A nanobody against a Pelotomaculum helix-turn-helix domain protein

The target is a helix-turn-helix domain protein from Pelotomaculum, or possibly one domain of it: MKLFTIDDVSELISRIQADEAISLKLYTVGEVAKILKLNRITVYNYIKMKKLKATKIGRAYRIIETDLLDFVQEDIQKAANKKAYN

The starting binder is a 122-residue nanobody: QVQLQESGGGSVQAGGSLTLSCAASGYTDNIWYMGWFRQAPGKENEGVAAIFIFLSRTTYADSVKGRFTISRDNAKDTVYLRMNSLKPEDTAIYYCASIVYDFDSGDVEGYWGQGTQVTVSS

Predicted structure:
């Protein structure tokens, strides 16, 4: 029986690339929170820590879709790398 | 906590088509990626195609671009791999894979199916 490791899963996620030519869609903090299943405060904290890139328009943040993709991929990859050491 | 069931494998002649299915069940709410790996006898595991669930963004191995299409039914936790213009070198066991991740806890898990045989004869 072949055993698949977390490194095999990590390879899968590393192959996904953003299509920057098409991806100009903007999300609100509320939409990002719903997608990530986080509360809005947590999303604001990620923006303030510069982990999630966002553009401020007035008092509201907007998140470009490709930046959201980069955030998710990076966070999952870091978690997978940590799990591989254990 | 997540179970993956592949189906749709079989034998075809070169130039033929097959569609593989992978149904996810269990605690599927936190699946962020689903995709396909394949392994031919005596060869290393190869990533074939993947989909990033929340944006339906896809990627493909260079060897299958233009011939294979990964897709998802938004109403179901099911991912498909449509394989066209099949070649003998596509012969392999195809495995469905998924990545589950919880942004609050940082917990990540990989889940794999049992595999389905695809055989392409000359």
């Amino acid at each position: 029986m072949k055993l698949f490791t977390i490194d095999d899963v990590s390879e899968l996620i590393s192959r996904i690339q953003a299509d920057e030519a098409i991806s100009l869609k903007l999300y609100t903090v509320g939409e990002v929170a719903k997608i990530l299943k986080l509360n809005r405060i947590t999303v604001y904290n990620y923006i303030k820590m510069k982990k999630l890139k966002a553009t401020k328009i007035g008092r509201a943040y907007r998140i470009i879709e490709t930046d959201l993709l980069d955030f998710v991929q990076e966070d999952i990859q870091k978690a997978a790398n940590k799990k591989a050491y254990n | 906590q997540v179970q993956l069931q592949e189906s749709g494998g079989g034998s075809v002649q070169a130039g033929g088509s097959l569609t593989l299915s992978c149904a996810a069940s269990g605690y599927t709410d936190n699946i962020w990626y689903m995709g396909w790996f394949r392994q031919a006898p005596g060869k290393e595991n190869e990533g074939v195609a993947a989909i990033f669930i929340f944006l339906s963004r896809t990627t493909y191995a260079d060897s299958v671009k233009g011939r294979f299409t990964i897709s998802r039914d938004n109403a179901k936790d099911t991912v498909y791999l449509r394989m066209n213009s099949l070649k003998p070198e596509d012969t392999a066991i195809y495995y469905c894979a998924s990545i589950v991740y919880d942004f609050d806890s940082g917990d990540v898990e990989g889940y794999w199916g049992q595999g389905t045989q695809v055989t392409v004869s000359s």

Numbering runs sequentially along each chain and follows no antibody scheme. Nothing here is measured; the structures and the effects on binding are all computed predictions.

The site is mostly helical and largely hydrophobic. The nanobody's framework lies against target F4, V9 and L12, while CDR1 and CDR2 cover target I13, I16, I35, L69 and V72. CDR3 reaches from target L38 across to the helix bearing D75, I76 and A79. Binder R57 and E109 form salt bridges with target E65 and K83, respectively. Each mutant is compared with the parent sequence, meaning the best design up to that point.

We begin with A97V in CDR3, where the alanine has no consistent contact with the target. The mutant is predicted to match the parent sequence and is not kept. The valine reaches target F4, but that extra packing brings no evident benefit.

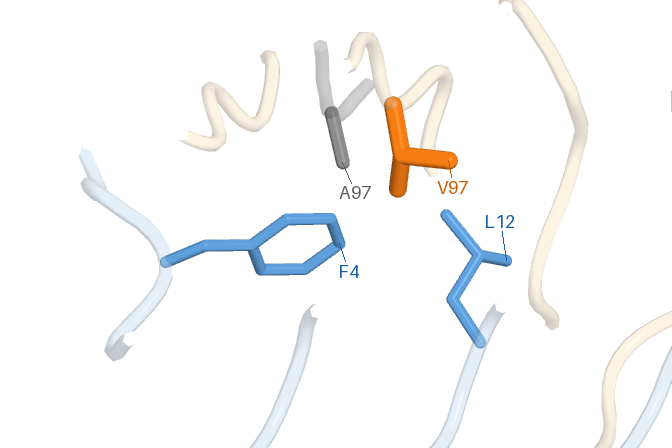
A97V beside target F4 and L12, with the old side chain gray, the new one orange and target residues blue. Here and below, any dashes link polar atoms that lie close in one sampled model; the description keeps to bonds found in a majority of the models.

I53V shortens a CDR2 side chain that has no regular partner on the target. The sequence containing it is expected to bind about as tightly, and I53 stays. The valine is also out of contact, which probably explains the indifference.

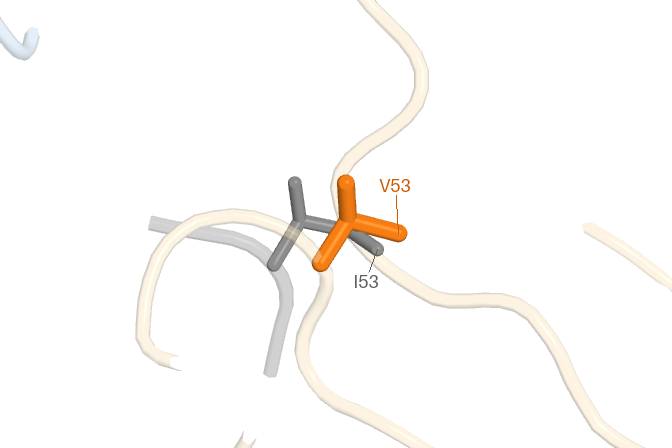
I53V, with no target residue near enough to draw.

V108A trims a CDR3 valine that rests on target A79 and K83 and hydrogen bonds to K83 through its backbone. Following this mutation, the nanobody is predicted to bind more weakly. The backbone bond survives but the packing goes, suggesting that the valine's methyl groups do useful work against this helix.

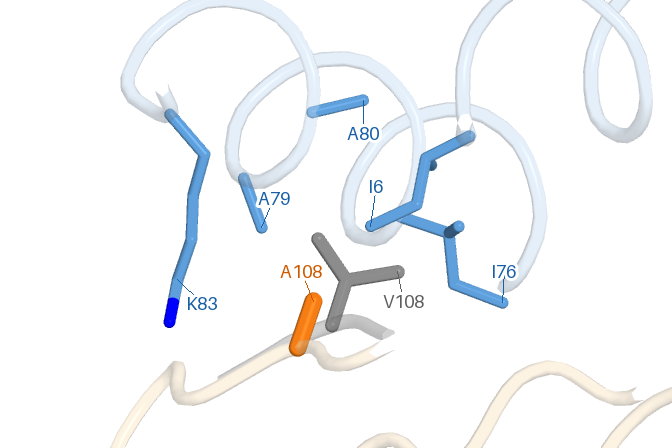
V108A with target I76, A79, A80 and K83.

V108Y puts an aromatic ring in place of that same valine against target A79 and K83. In the prediction it underperforms the parent sequence by a wide margin. The complex cannot be placed with confidence, so there are no new contacts to interpret. Taken with the alanine, this suggests a space suited to a medium-sized side chain, and V108 stays.

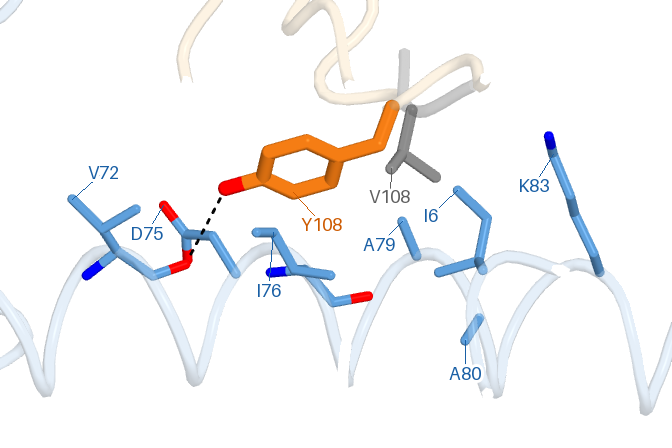
V108Y with target residues including I76, A79, A80 and K83.

W32F/D104Y alters two loops. In CDR1, W32 lies on target I35, L36 and I76, and in CDR3, D104 lies on target L38. The sequence containing both mutations is predicted to bind more tightly and becomes the parent sequence.

F32 settles against target V72 and I76. Y104 keeps target L38, adds T42, and hydrogen bonds to both the backbone and side chain of N39, while binder N30 loses its bond to target K37. Trading a carboxylate beside a leucine for a ring that can pack and hydrogen bond makes chemical sense, but neither mutation is tested alone, so the credit belongs to the pair.

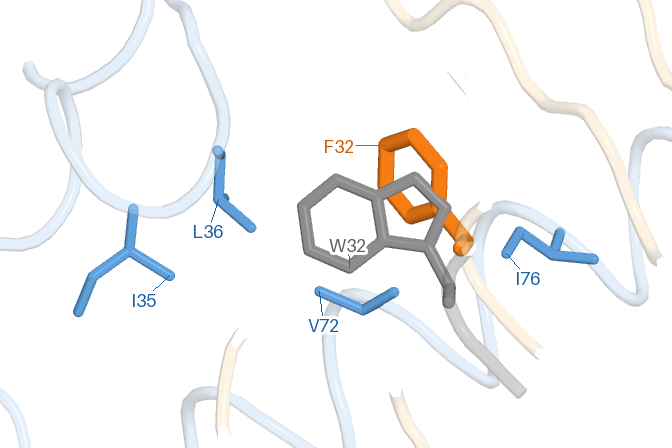
W32F with target I35, L36, V72 and I76.

A50T enlarges a CDR2 alanine that touches target L12. Following A50T, modelled binding is stronger, and the mutation is carried forward. The threonine still touches L12 and now hydrogen bonds to its backbone. The nearby contacts shift too: binder Y33 gains target L12, and binder F37 and G47 engage target E11, while binder F37 and N45 leave target F4. The likely advantage is a small side chain that adds a polar anchor while preserving the hydrophobic contact.

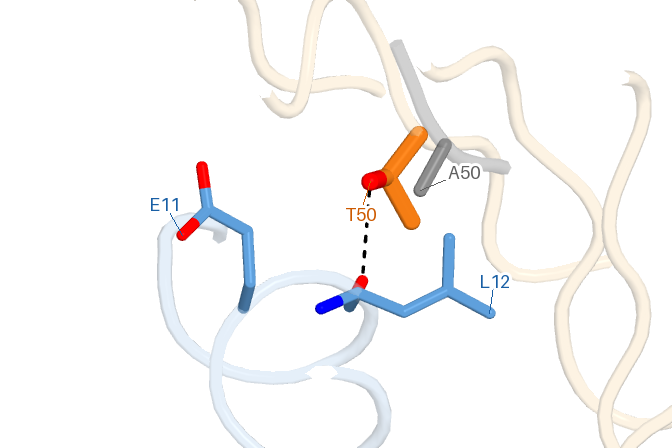
A50T with target E11 and L12.

S98I replaces a CDR3 serine that only grazes target F4 and L12. The mutant is predicted to fall far short of the parent sequence and is dropped. The isoleucine finds no lasting contact, and binder D29 loses its backbone bond to target K37. Added bulk may disturb the base of CDR3, although the contacts alone do not explain so large an effect.

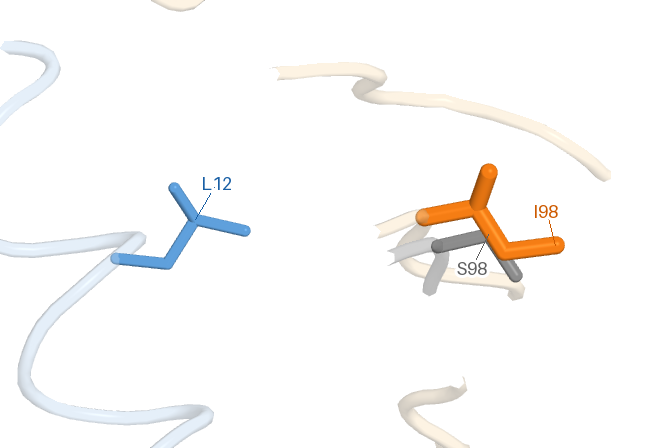
S98I with target L12.

G110W adds a large ring late in CDR3, where the glycine just brushes target F4. The sequence containing it has essentially unchanged predicted affinity, so G110 stays. The tryptophan lies against target V9, A80 and K83, but other contacts disappear, including binder Y33 with target L12 and binder F54 with target I35. The gains and losses may simply cancel.

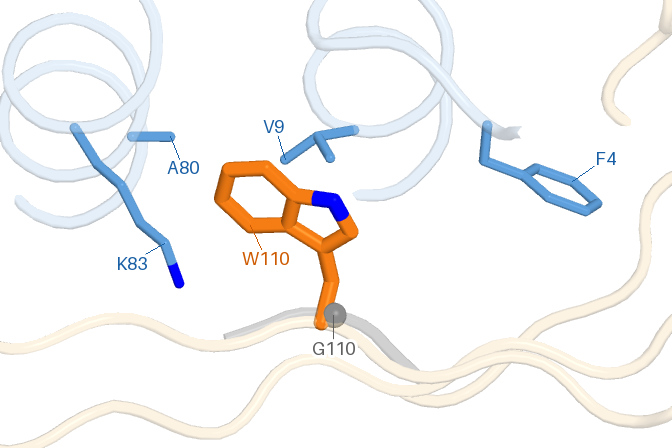
G110W with target F4, V9, A80 and K83.

F54P exchanges a CDR2 phenylalanine resting on target I35 for proline. Following F54P, the nanobody is expected to bind more strongly, and this becomes the parent sequence. Proline keeps the I35 contact. Binder F103 picks up target V72, binder F32 moves from target V72 and I76 to L36, and binder D29 loses its bond to target K37. The aromatic ring appears dispensable, and proline may help by restricting the loop to a suitable shape.

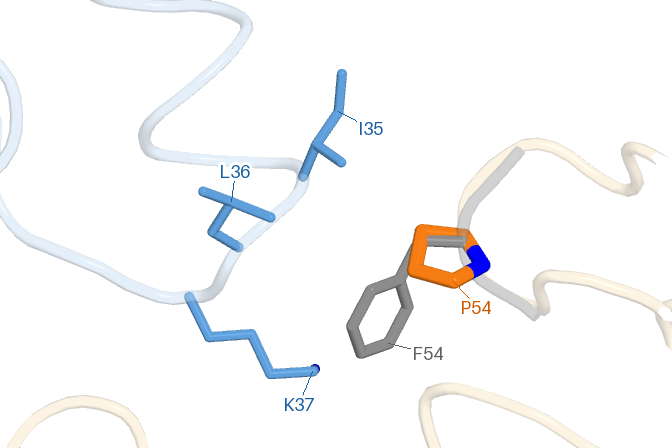
F54P with target I35, L36 and K37.

S56G removes a CDR2 side chain with no persistent target contact. Its computed binding matches the parent sequence, and S56 is retained. The glycine makes no contact either. Small changes nearby, with binder Y33 gaining target I16 and binder P54 losing target I35, seem to have little net effect.

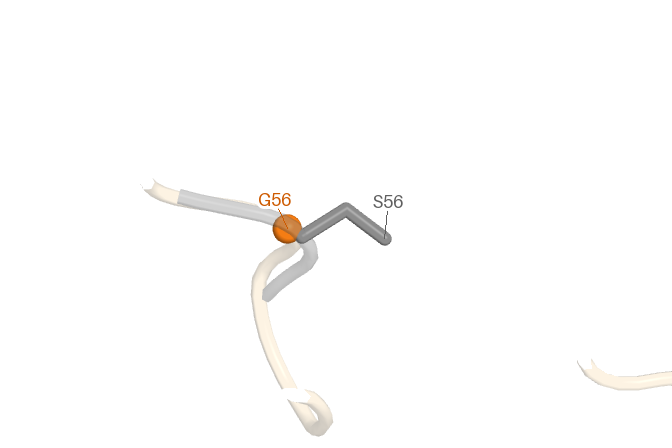
S56G, with no target residue within drawing range.

A97V now comes up in a parent sequence where A97 does touch target F4. The sequence containing it is predicted to bind more loosely and is set aside. The valine holds no stable contact, binder T50 loses its hydrogen bond to target L12, and binder Y33 and F37 lose target L12 and E11, respectively. A mutation tolerated at the start thus carries a cost here, perhaps because it upsets the arrangement that arrived with T50.

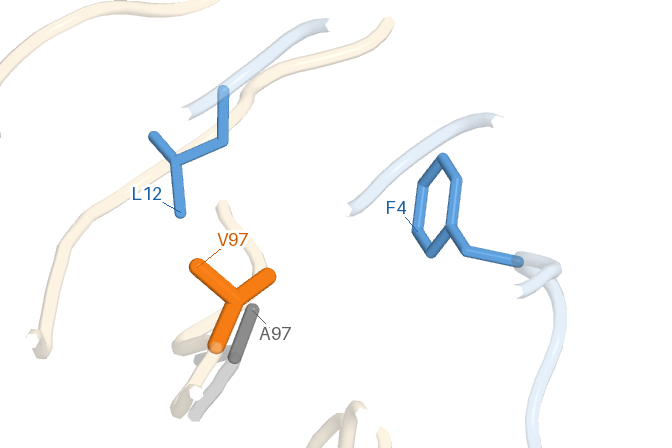
A97V with target F4 and L12.

S56G/A97V changes both the noncontacting serine and the alanine against target F4. Following the pair, predicted binding is weaker, and neither is kept. G56 stays out of contact, and V97 does reach target F4 this time. Yet the T50 hydrogen bond and the Y33 contact with target L12 are again missing. Since S56G alone is neutral, the valine is the likelier cause.

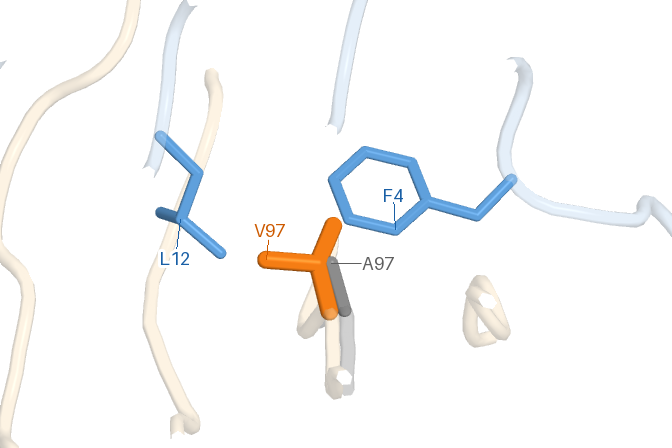
The A97V mutation of S56G/A97V, with target F4 and L12.

Y33M replaces a CDR1 tyrosine that spans target L12, I13, V72 and I76. The mutant is computed to underperform the parent sequence severely, so Y33 stays. Methionine retains only L12 of that group, and binder T50 loses its hydrogen bond. A broad, rigid ring can probably bridge these two target helices in a way that a slender, flexible chain cannot.

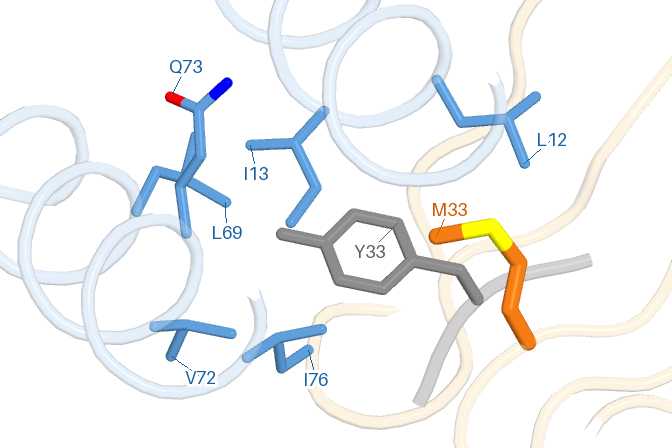
Y33M with target residues including L12, I13, V72 and I76.

F52H changes the CDR2 phenylalanine seated on target L69 and V72. The sequence containing it is predicted to bind far more loosely and is discarded. Histidine keeps L69 but not V72, and binder Y33 loses target L12 and V72. The smaller, more polar ring seems poorly suited to this hydrophobic patch.

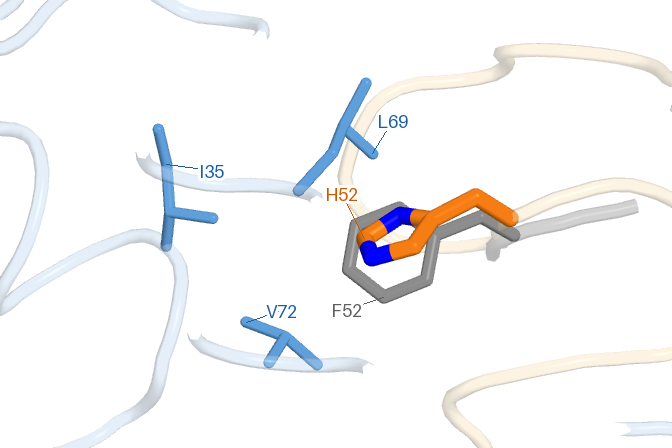
F52H with target I35, L69 and V72.

Y101F/G106V makes two changes in CDR3. Y101 lies along target D75, I76 and A79 and hydrogen bonds to D75, while G106 only skims A79. Following these mutations, the nanobody is modelled as binding more weakly, and the parent sequence stands. F101 preserves the packing without the hydrogen bond, and V106 comes into no fuller contact with A79. The missing hydroxyl is a plausible cause, but the valine could also strain the loop, and the two effects cannot be separated.

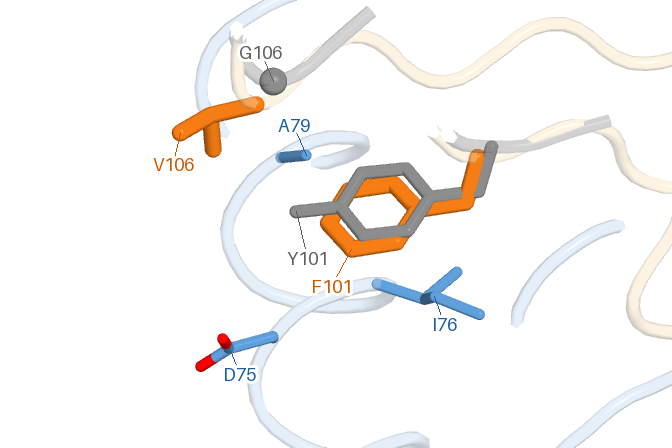
Y101F/G106V with target D75, I76 and A79.

S98R puts a long, charged side chain in place of the serine at the fringe of target F4 and L12. It is predicted to underperform the parent sequence greatly, and S98 stays. Arginine makes only glancing contact with F4, while binder F32, Y33 and F37 lose target L36, V72 and D8, respectively. With isoleucine and arginine both faring so poorly, size looks a likelier problem than charge.

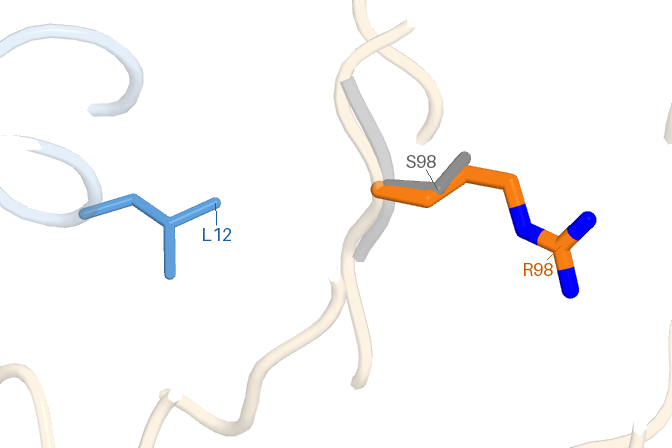
S98R with target L12.

Y104R/G110Y replaces the CDR3 tyrosine that engages target L38, N39 and T42, along with the glycine lightly touching target F4. The sequence containing both is expected to bind about as tightly as the parent sequence and is not adopted. R104 merely brushes target L38 and Y46, whereas Y110 lies against target F4, V9 and K83. Binder N45 gains hydrogen bonds to target K2 and D8, and binder I99 loses target F4, V9 and I76. The new contacts may offset the lost ones, so this does not show that Y104 is dispensable.

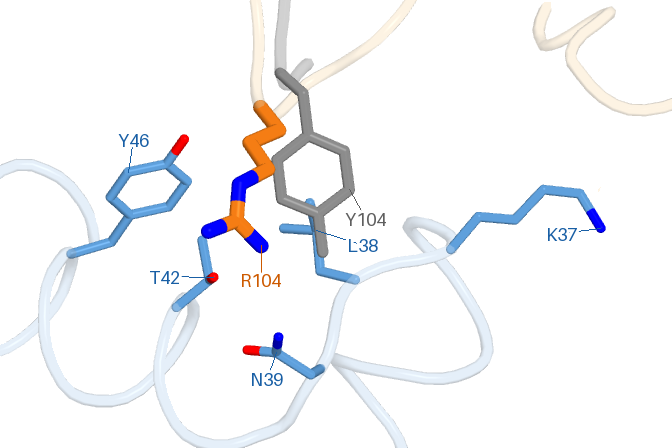
Y104R with target K37, L38, N39, T42 and Y46.

The best design overall carries W32F/A50T/F54P/D104Y, has a confidently modelled interface, and is predicted to bind far better than the starting nanobody: QVQLQESGGGSVQAGGSLTLSCAASGYTDNIFYMGWFRQAPGKENEGVATIFIPLSRTTYADSVKGRFTISRDNAKDTVYLRMNSLKPEDTAIYYCASIVYDFYSGDVEGYWGQGTQVTVSS

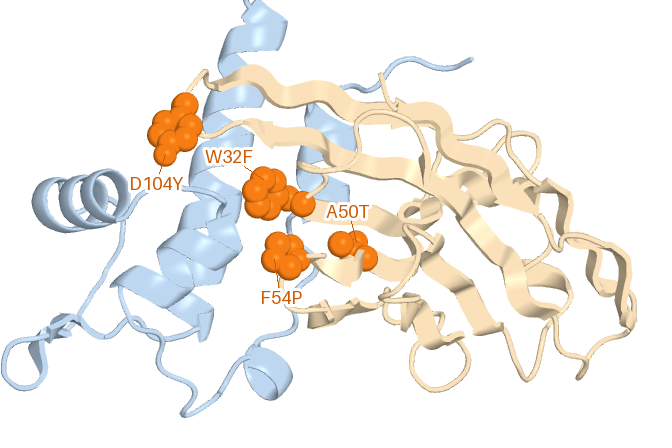
The whole final complex, with the target pale blue, the binder pale orange and the side chains that differ from the start as orange spheres.

For this target, the predictions favor an aromatic core in the binder, with Y33 bridging target L12, I13, V72 and I76, and F52 on target L69 and V72. Compact side chains do well around it: threonine at 50 to bond with the backbone of target L12, proline at 54 against target I35, and valine at 108 against target A79 and A80. Tyrosines at 101 and 104 combine packing with hydrogen bonds to target D75 and N39, though the support for them, as for F32, comes from paired mutations. Binder I99 and F103, the framework contacts, and the R57 and E109 salt bridges also contribute to the modelled interface but are untested by mutation.

The predictions disfavor methionine at binder position 33, histidine at 52, and either alanine or tyrosine at 108. They favor keeping 98 small, and 97 too once the contacts around target L12 are established. Large rings at 110 add contacts without a predicted gain, so new packing seems worth having only when it does not cost as much elsewhere.